# Substitutions in an antibody Fv against an Actinomycetota acyltransferase

Target acyltransferase: MFPQTTIFGEKYIRIGTDTMIGSNVALSAGMMPGQECFSDPVVSIGDRVLIGRGSGIVGHLSIVIEDDVWTGHNVYITDQNQDHVE

Starting Fv, numbered sequentially along each chain: VH: EVQLVESGGGLVQPGGSLRLSCAASGFTLDDAIMHWVRQAPGKGLEWVASISSDIDVEYYADSVKGRFTISADTSKNTAYLQMNSLRAEDTAVYYCARTSAKRSSGGLDYWGQGTLVTVSS VL: DIQMTQSPSSLSASVGDRVTITCRASQSIRNYLAWYQQKPGKAPKLLIYSASTLQSGVPSRFSGSRSGTDFTLTISSLQPEDFATYYCQQDLRFFELTFGQGTKVEIK

All structures and effects on binding were computed rather than measured, and each outcome reflects how a structure prediction model judged the interface.

## VL Arg30→Met

Replacing VL Arg30 in CDR-L1 with methionine was predicted to be damaging. The arginine had formed salt bridges with target Asp47 and Asp67, which a neutral side chain cannot do. The mutant could not be placed reliably on the target, so lost charge pairing was only a likely explanation. The starting design remained the running best.

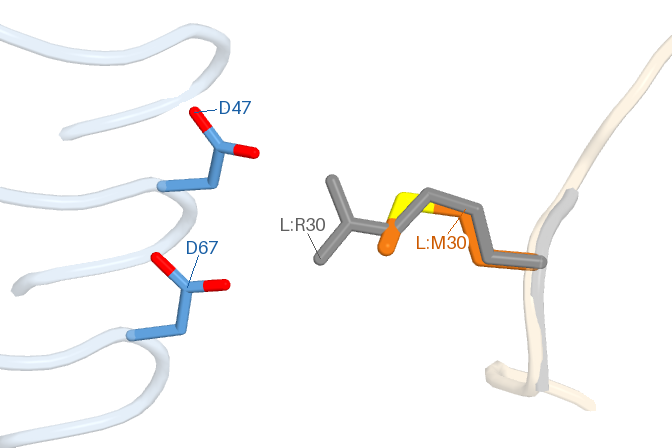
VL Arg30→Met overlaid on the earlier pose, with the old side chain gray, the new one orange, and target Asp47 and Asp67 blue. These views use one predicted model apiece and draw its polar contacts as dashes; only those that persist from model to model count as bonds in the text.

## VH Ile55→Leu and Tyr59→Asp

With VH Ile55→Leu and Tyr59→Asp together in CDR-H2, predicted affinity increased. VH Ile55 had rested against target Met20 and Gly22. Leucine, which branches farther from the backbone, kept those contacts, reached target Leu50 and Ile51, and formed a main-chain hydrogen bond with target Ser23. VH Asp59 gave up the tyrosine's contact with target Met20 and found no steady partner. Nearby, VH Asp54 gained a hydrogen bond to target Trp70. This mutant could not separate the two substitutions, and both were carried forward.

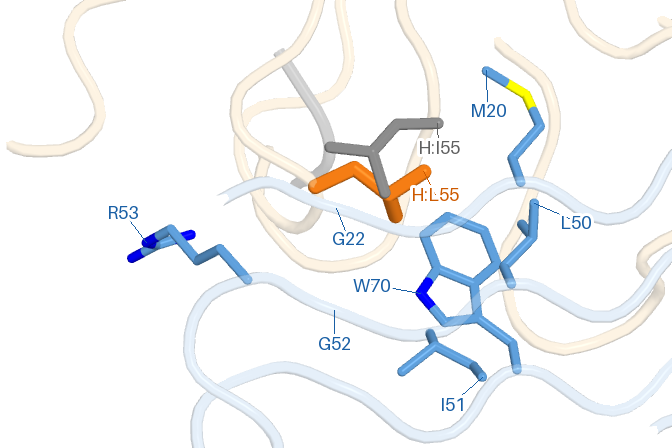
VH Ile55→Leu with target Met20, Gly22, Leu50 and Ile51.

## VH Leu55→Phe

The VH Leu55→Phe mutant was expected to be a much weaker binder than the running best and was dropped. Leucine had fitted against target Met20, Gly22, Leu50 and Ile51, whereas phenylalanine yielded no dependable model of the complex. Its rigid ring may have been too bulky, suggesting that hydrophobicity alone was insufficient here.

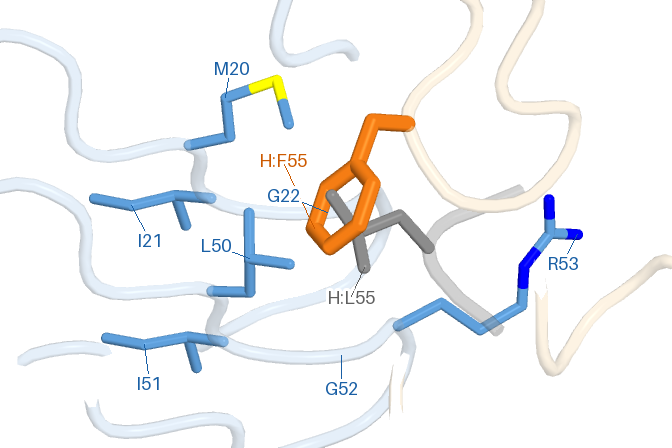
VH Leu55→Phe with target Met20, Gly22, Leu50 and Ile51.

## VH Ser53→Asp

VH Ser53→Asp in CDR-H2 was predicted to be harmful and was not kept. The aspartate preserved a backbone hydrogen bond to target Arg53 and added a salt bridge with it. However, neighboring VH Asp54 lost hydrogen bonds to target Arg53 and the His73 backbone, along with its packing against that histidine. The new charge pair apparently did not repay this disturbance.

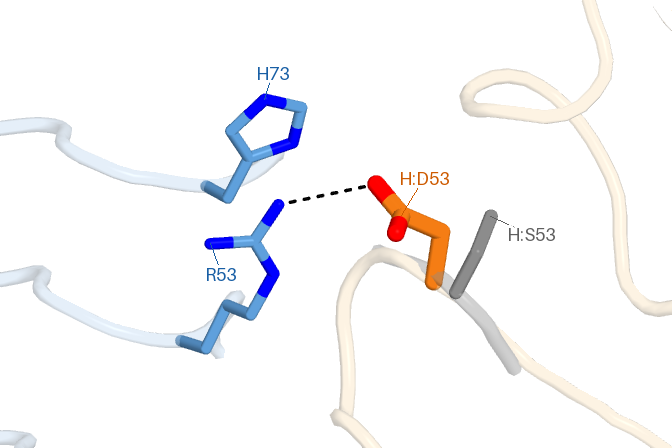
VH Ser53→Asp beside target Arg53 and His73.

## VH Ser105→His and VL Arg30→Phe

Combining VH Ser105→His in CDR-H3 with VL Arg30→Phe decreased predicted affinity, and neither was retained. The serine had only grazed target Arg48, while the histidine hydrogen-bonded to target Asp68. The phenylalanine, though, forfeited the salt bridge with target Asp47, and VH Ser104 and VL Asp91 lost backbone hydrogen bonds to target Arg48. Removing VL Arg30 plausibly contributed, as in the methionine mutant.

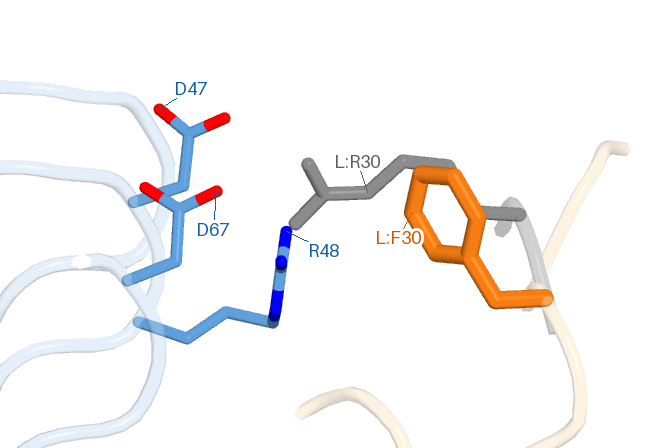
VL Arg30→Phe near target Asp47, Arg48 and Asp67.

## VH Ser104→Pro and VL Leu92→Phe

VH Ser104→Pro in CDR-H3 and VL Leu92→Phe in CDR-L3 were jointly predicted to be damaging, leaving the running best unchanged. Both original residues had made backbone hydrogen bonds to target Arg48, and the leucine also lay against target Asp18. Proline might have constrained its loop, or phenylalanine crowded its neighbors, but the modelled binding mode was too uncertain to tell.

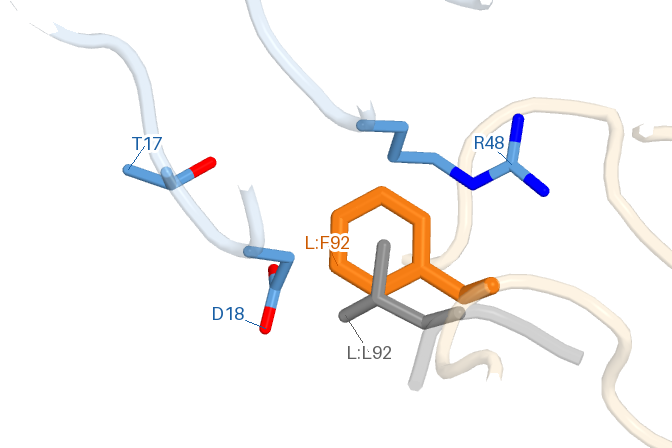
VL Leu92→Phe near target Thr17, Asp18 and Arg48.

## VH Asp56→Thr

After VH Asp56→Thr in CDR-H2, predicted affinity decreased sharply, and the mutant was discarded. The aspartate had hydrogen-bonded to target Ser23 and leaned against target Arg53. No trustworthy complex emerged with threonine. Losing a negative charge beside the arginine, or adding a branch near the backbone, could have been responsible.

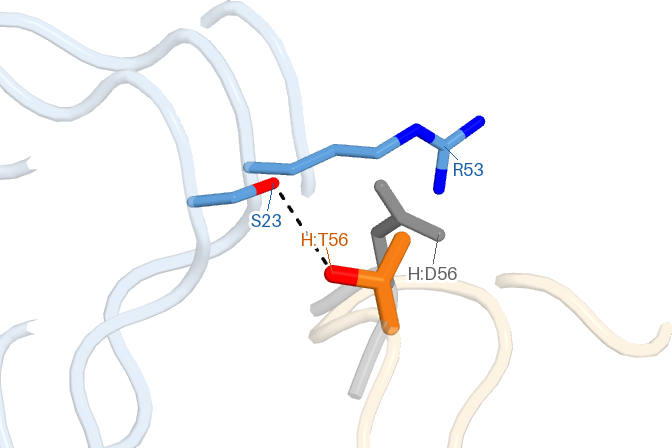
VH Asp56→Thr with target Ser23 and Arg53.

## VH Ser104→Ile

VH Ser104→Ile was predicted to be advantageous and joined the running best. Serine had offered only a backbone hydrogen bond to target Arg48. Isoleucine reached target Leu50, Asp68 and Trp70, while VH Leu55 gained contact with target Trp70 and VH Ser105 hydrogen-bonded to target Arg48. The larger nonpolar side chain probably helped by covering hydrophobic surface that serine had left exposed.

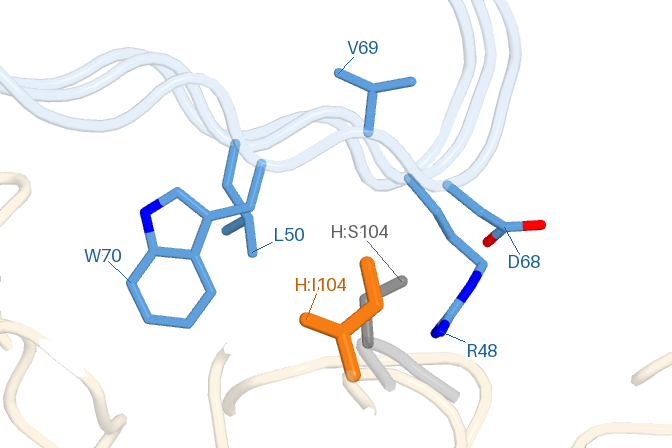
VH Ser104→Ile among target Arg48, Leu50, Asp68 and Trp70.

## VH Asp56→Gly

The VH Asp56→Gly mutant was expected to be a weaker binder, so aspartate stayed. Glycine lost the hydrogen bond to target Ser23 and scarcely reached that residue or target Arg53. VH Asp54 also lost a hydrogen bond to target Arg53, and VH Leu55 lost contact with target Ile51 and Gly52. Together with the threonine result, this suggested that the aspartate helped seat the whole loop.

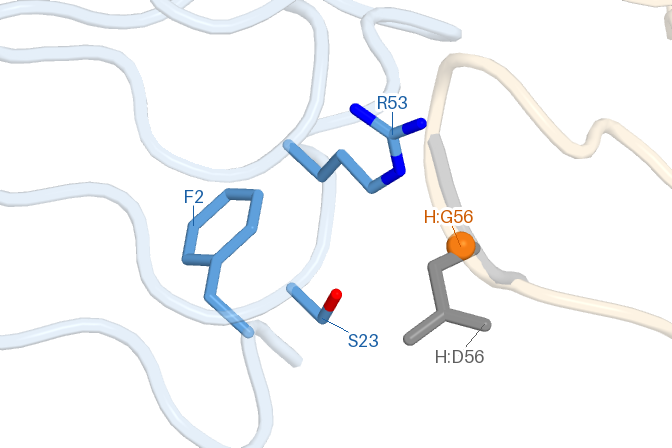
VH Asp56→Gly with target Phe2, Ser23 and Arg53.

## VH Ala101→Arg

In CDR-H3, VH Ala101→Arg was predicted to be helpful and was carried forward. Alanine had simply touched target Trp70. Arginine kept that packing and added hydrogen bonds to the backbone of target Trp70 and Thr71. The benefit probably came from its long stem lying against the ring while its polar tip reached main-chain carbonyls.

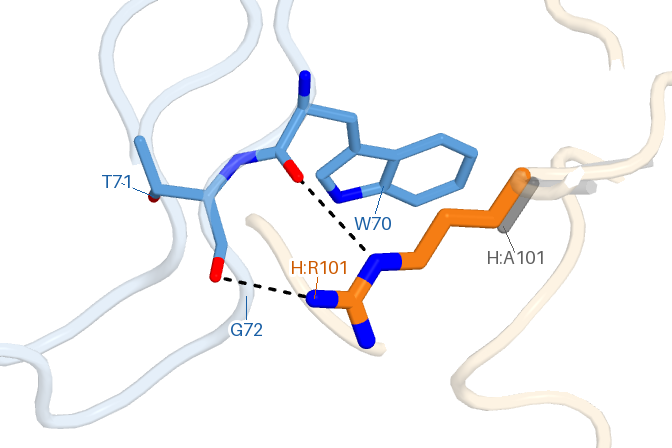
VH Ala101→Arg beside target Trp70, Thr71 and Gly72.

## VH Leu55→Ile

VH Leu55→Ile restored the starting residue, and predicted affinity decreased. Isoleucine retained target Gly22, Leu50 and the main-chain bond with Ser23, but no longer touched target Met20, Ile51, Gly52 or Trp70. Because these residues are isomers, the result pointed to shape. It also isolated a benefit of leucine, which had entered as half of a pair and now stayed.

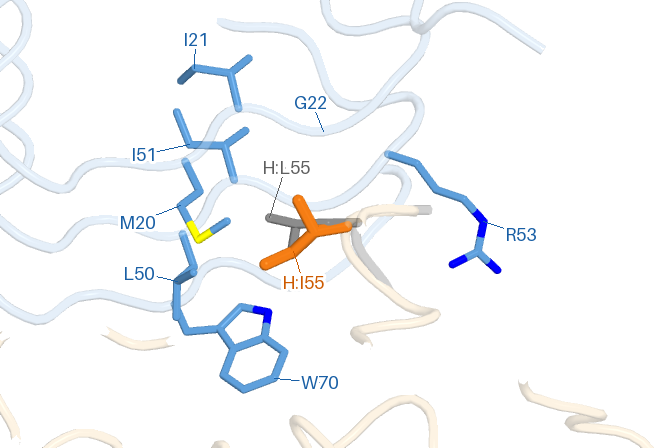
VH Leu55→Ile with target Met20, Gly22, Leu50, Ile51 and Trp70.

## VH Asp31→Ile and Asp54→Leu

VH Asp31→Ile in CDR-H1 with VH Asp54→Leu in CDR-H2 was predicted to be severely damaging, and both were rejected. VH position 31 merely brushed target Trp70 before and after. VH Leu54 kept the main-chain bond with target Arg53 and packed against target Leu50, Gly52, Gly72 and His73, but lacked the aspartate's hydrogen bonds to target Trp70 and His73. VH Leu55 lost packing too. The contacts implicated VH position 54, although it was not changed alone.

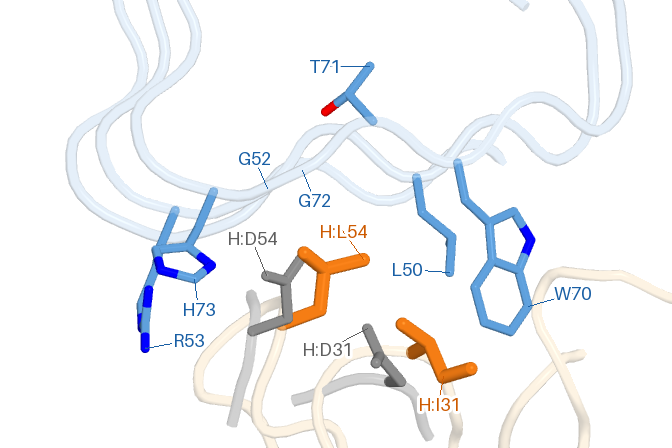
VH Asp54→Leu and Asp31→Ile with target Arg53, Trp70, Gly72 and His73.

## VH Asp54→Thr and VL Phe95→Thr

The mutant carrying VH Asp54→Thr and, in CDR-L3, VL Phe95→Thr was expected to be a far weaker binder and was set aside. Its position on the target was unresolved. Threonine probably could not reproduce the aspartate's hydrogen-bond network or the phenylalanine's packing against target Met20, and either loss could have mattered.

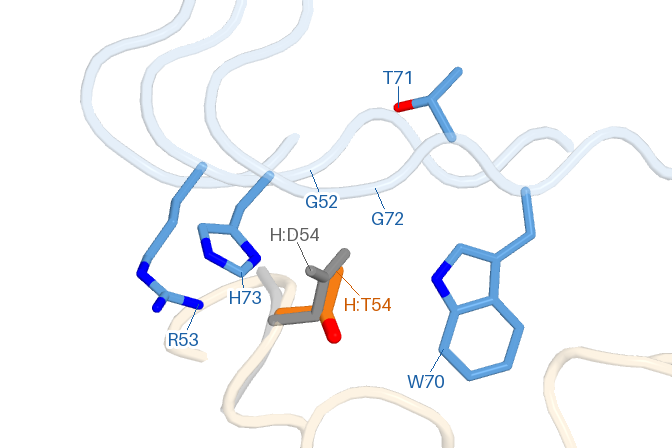
VH Asp54→Thr near target Arg53, Trp70 and His73.

## VH Asp31→Glu and VL Tyr32→Asp

Pairing VH Asp31→Glu with VL Tyr32→Asp in CDR-L1 was predicted to be very harmful, and neither was adopted. VH position 31 still made only glancing contact with target Trp70. The tyrosine had packed against target Arg48 and Asp68 and hydrogen-bonded to the latter; aspartate replaced all this with a salt bridge to target Arg48. Meanwhile, VL Arg30 switched from target Asp47 to Asp68 and approached the like-charged target Arg48. Losing the ring and rearranging these charges seemed the likeliest causes.

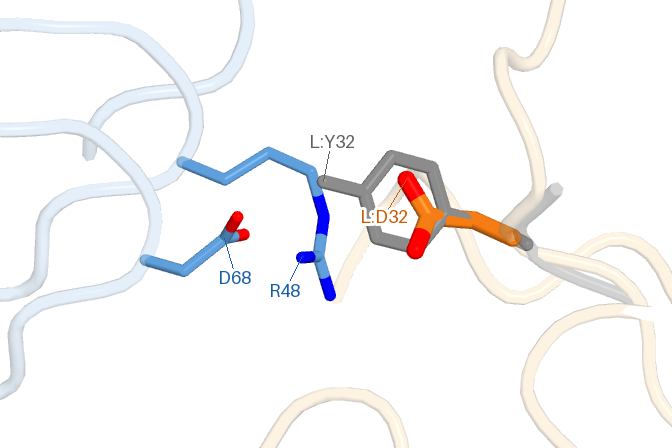
VL Tyr32→Asp with target Arg48 and Asp68.

## VL Phe94→Tyr

VL Phe94→Tyr in CDR-L3 was predicted to be tolerated, with no clear gain, so the running best kept phenylalanine. Both rings contacted target Met20, Arg48 and Leu50, and tyrosine added a hydrogen bond to the target Arg48 backbone. Losses elsewhere may have offset it: VH Ile104 lost its bond to target Arg48 and its packing against target Leu50, and VL Leu92 stopped packing against that arginine.

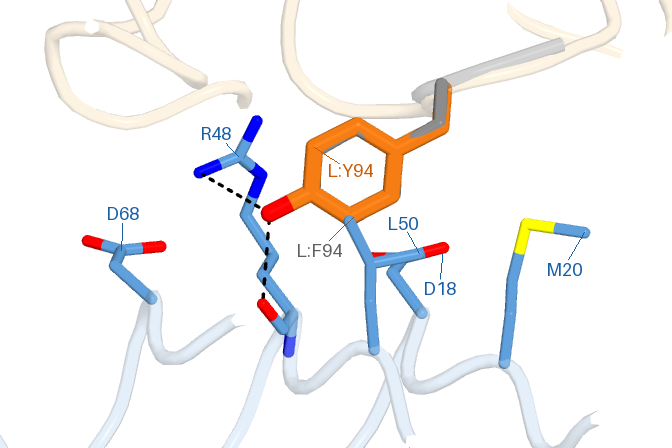
VL Phe94→Tyr among target Met20, Arg48 and Leu50.

## VL Arg93→Gln

With VL Arg93→Gln in CDR-L3, predicted affinity decreased steeply, and arginine was retained. It had formed a salt bridge with target Asp18. Glutamine is polar but shorter and uncharged, so the loss of that pairing was a reasonable explanation, though the mutant gave no reliable structure to confirm it.

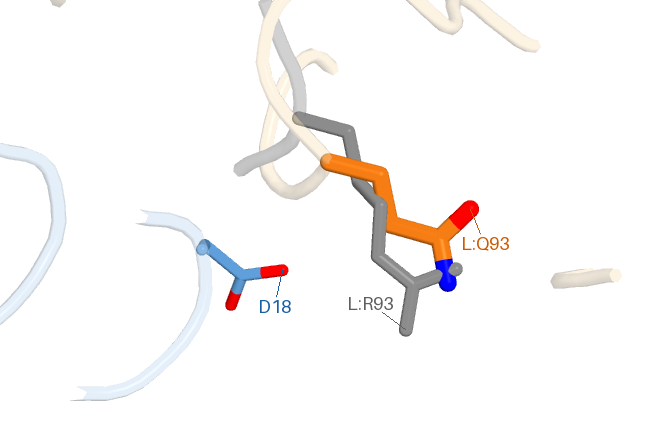
VL Arg93→Gln overlaid on the earlier pose, beside target Asp18.

## VH Ile33→Arg and VL Leu92→Tyr

VH Ile33→Arg in CDR-H1 plus VL Leu92→Tyr was predicted to be damaging, and the pair was not kept. Arginine maintained contact with target Trp70 and reached target Leu50, while tyrosine preserved the leucine's contacts and hydrogen-bonded to target Asp18. However, VH Ile104 lost its backbone bond to target Arg48, VL Tyr32 lost packing against target Asp68, and VL Arg30 drew near target Arg48. These shifts, or placing a charge on nonpolar surface, may have outweighed the gains.

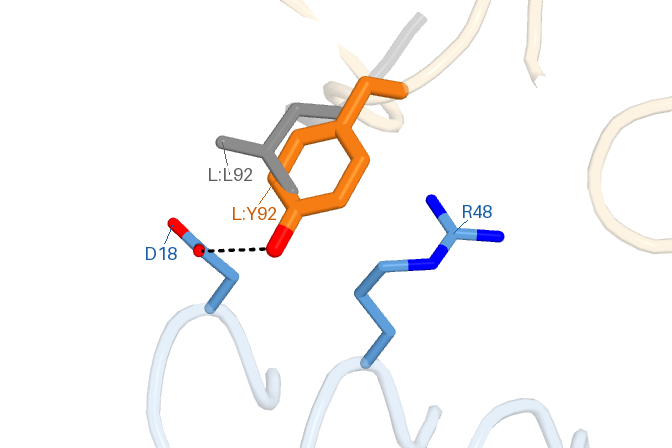
VL Leu92→Tyr with target Asp18 and Arg48.

## What the predictions favor against this target

The overall best design carried VH Ile55→Leu, Tyr59→Asp, Ala101→Arg and Ser104→Ile, with VL unchanged. Its interface was modelled confidently, and it was expected to be a much stronger binder than the starting Fv.

Its sequence: VH: EVQLVESGGGLVQPGGSLRLSCAASGFTLDDAIMHWVRQAPGKGLEWVASISSDLDVEDYADSVKGRFTISADTSKNTAYLQMNSLRAEDTAVYYCARTSRKRISGGLDYWGQGTLVTVSS VL: DIQMTQSPSSLSASVGDRVTITCRASQSIRNYLAWYQQKPGKAPKLLIYSASTLQSGVPSRFSGSRSGTDFTLTISSLQPEDFATYYCQQDLRFFELTFGQGTKVEIK

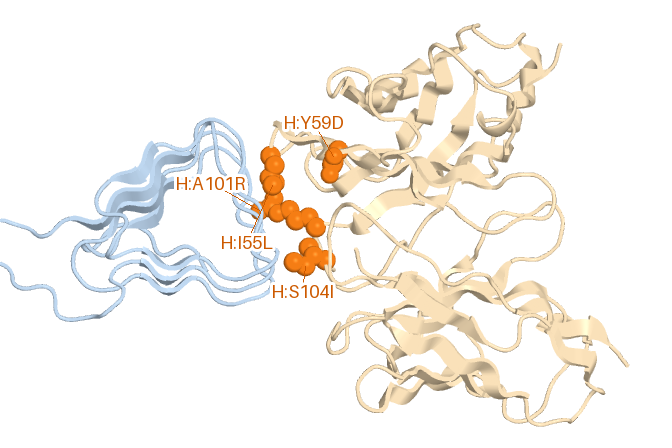
The whole final complex, with the target pale blue, the binder pale orange and side chains that differ from the start as orange spheres.

In CDR-H2, the predictions favored VH Asp54, Leu55 and Asp56: a leucine fitted to the target surface around Met20, Leu50 and Ile51, flanked by aspartates that hydrogen-bonded to target Ser23, Arg53, Trp70 and His73. In CDR-H3, they favored nonpolar VH Ile104 over target Leu50 and Trp70, and a long hydrogen-bond donor, VH Arg101, reaching the target backbone. The separate value of VH Asp59 remained unknown.

In VL, they favored positive charges at positions 30 and 93, facing target Asp47 and Asp18, and probably tyrosine at position 32 against target Arg48 and Asp68. VL position 94 accepted either phenylalanine or tyrosine.

The predictions argued against phenylalanine or isoleucine at VH position 55, replacing its flanking aspartates, adding another aspartate at VH position 53, or neutralizing VL Arg30 or Arg93. A new salt bridge or hydrogen bond generally brought no predicted benefit when established contacts around it were lost.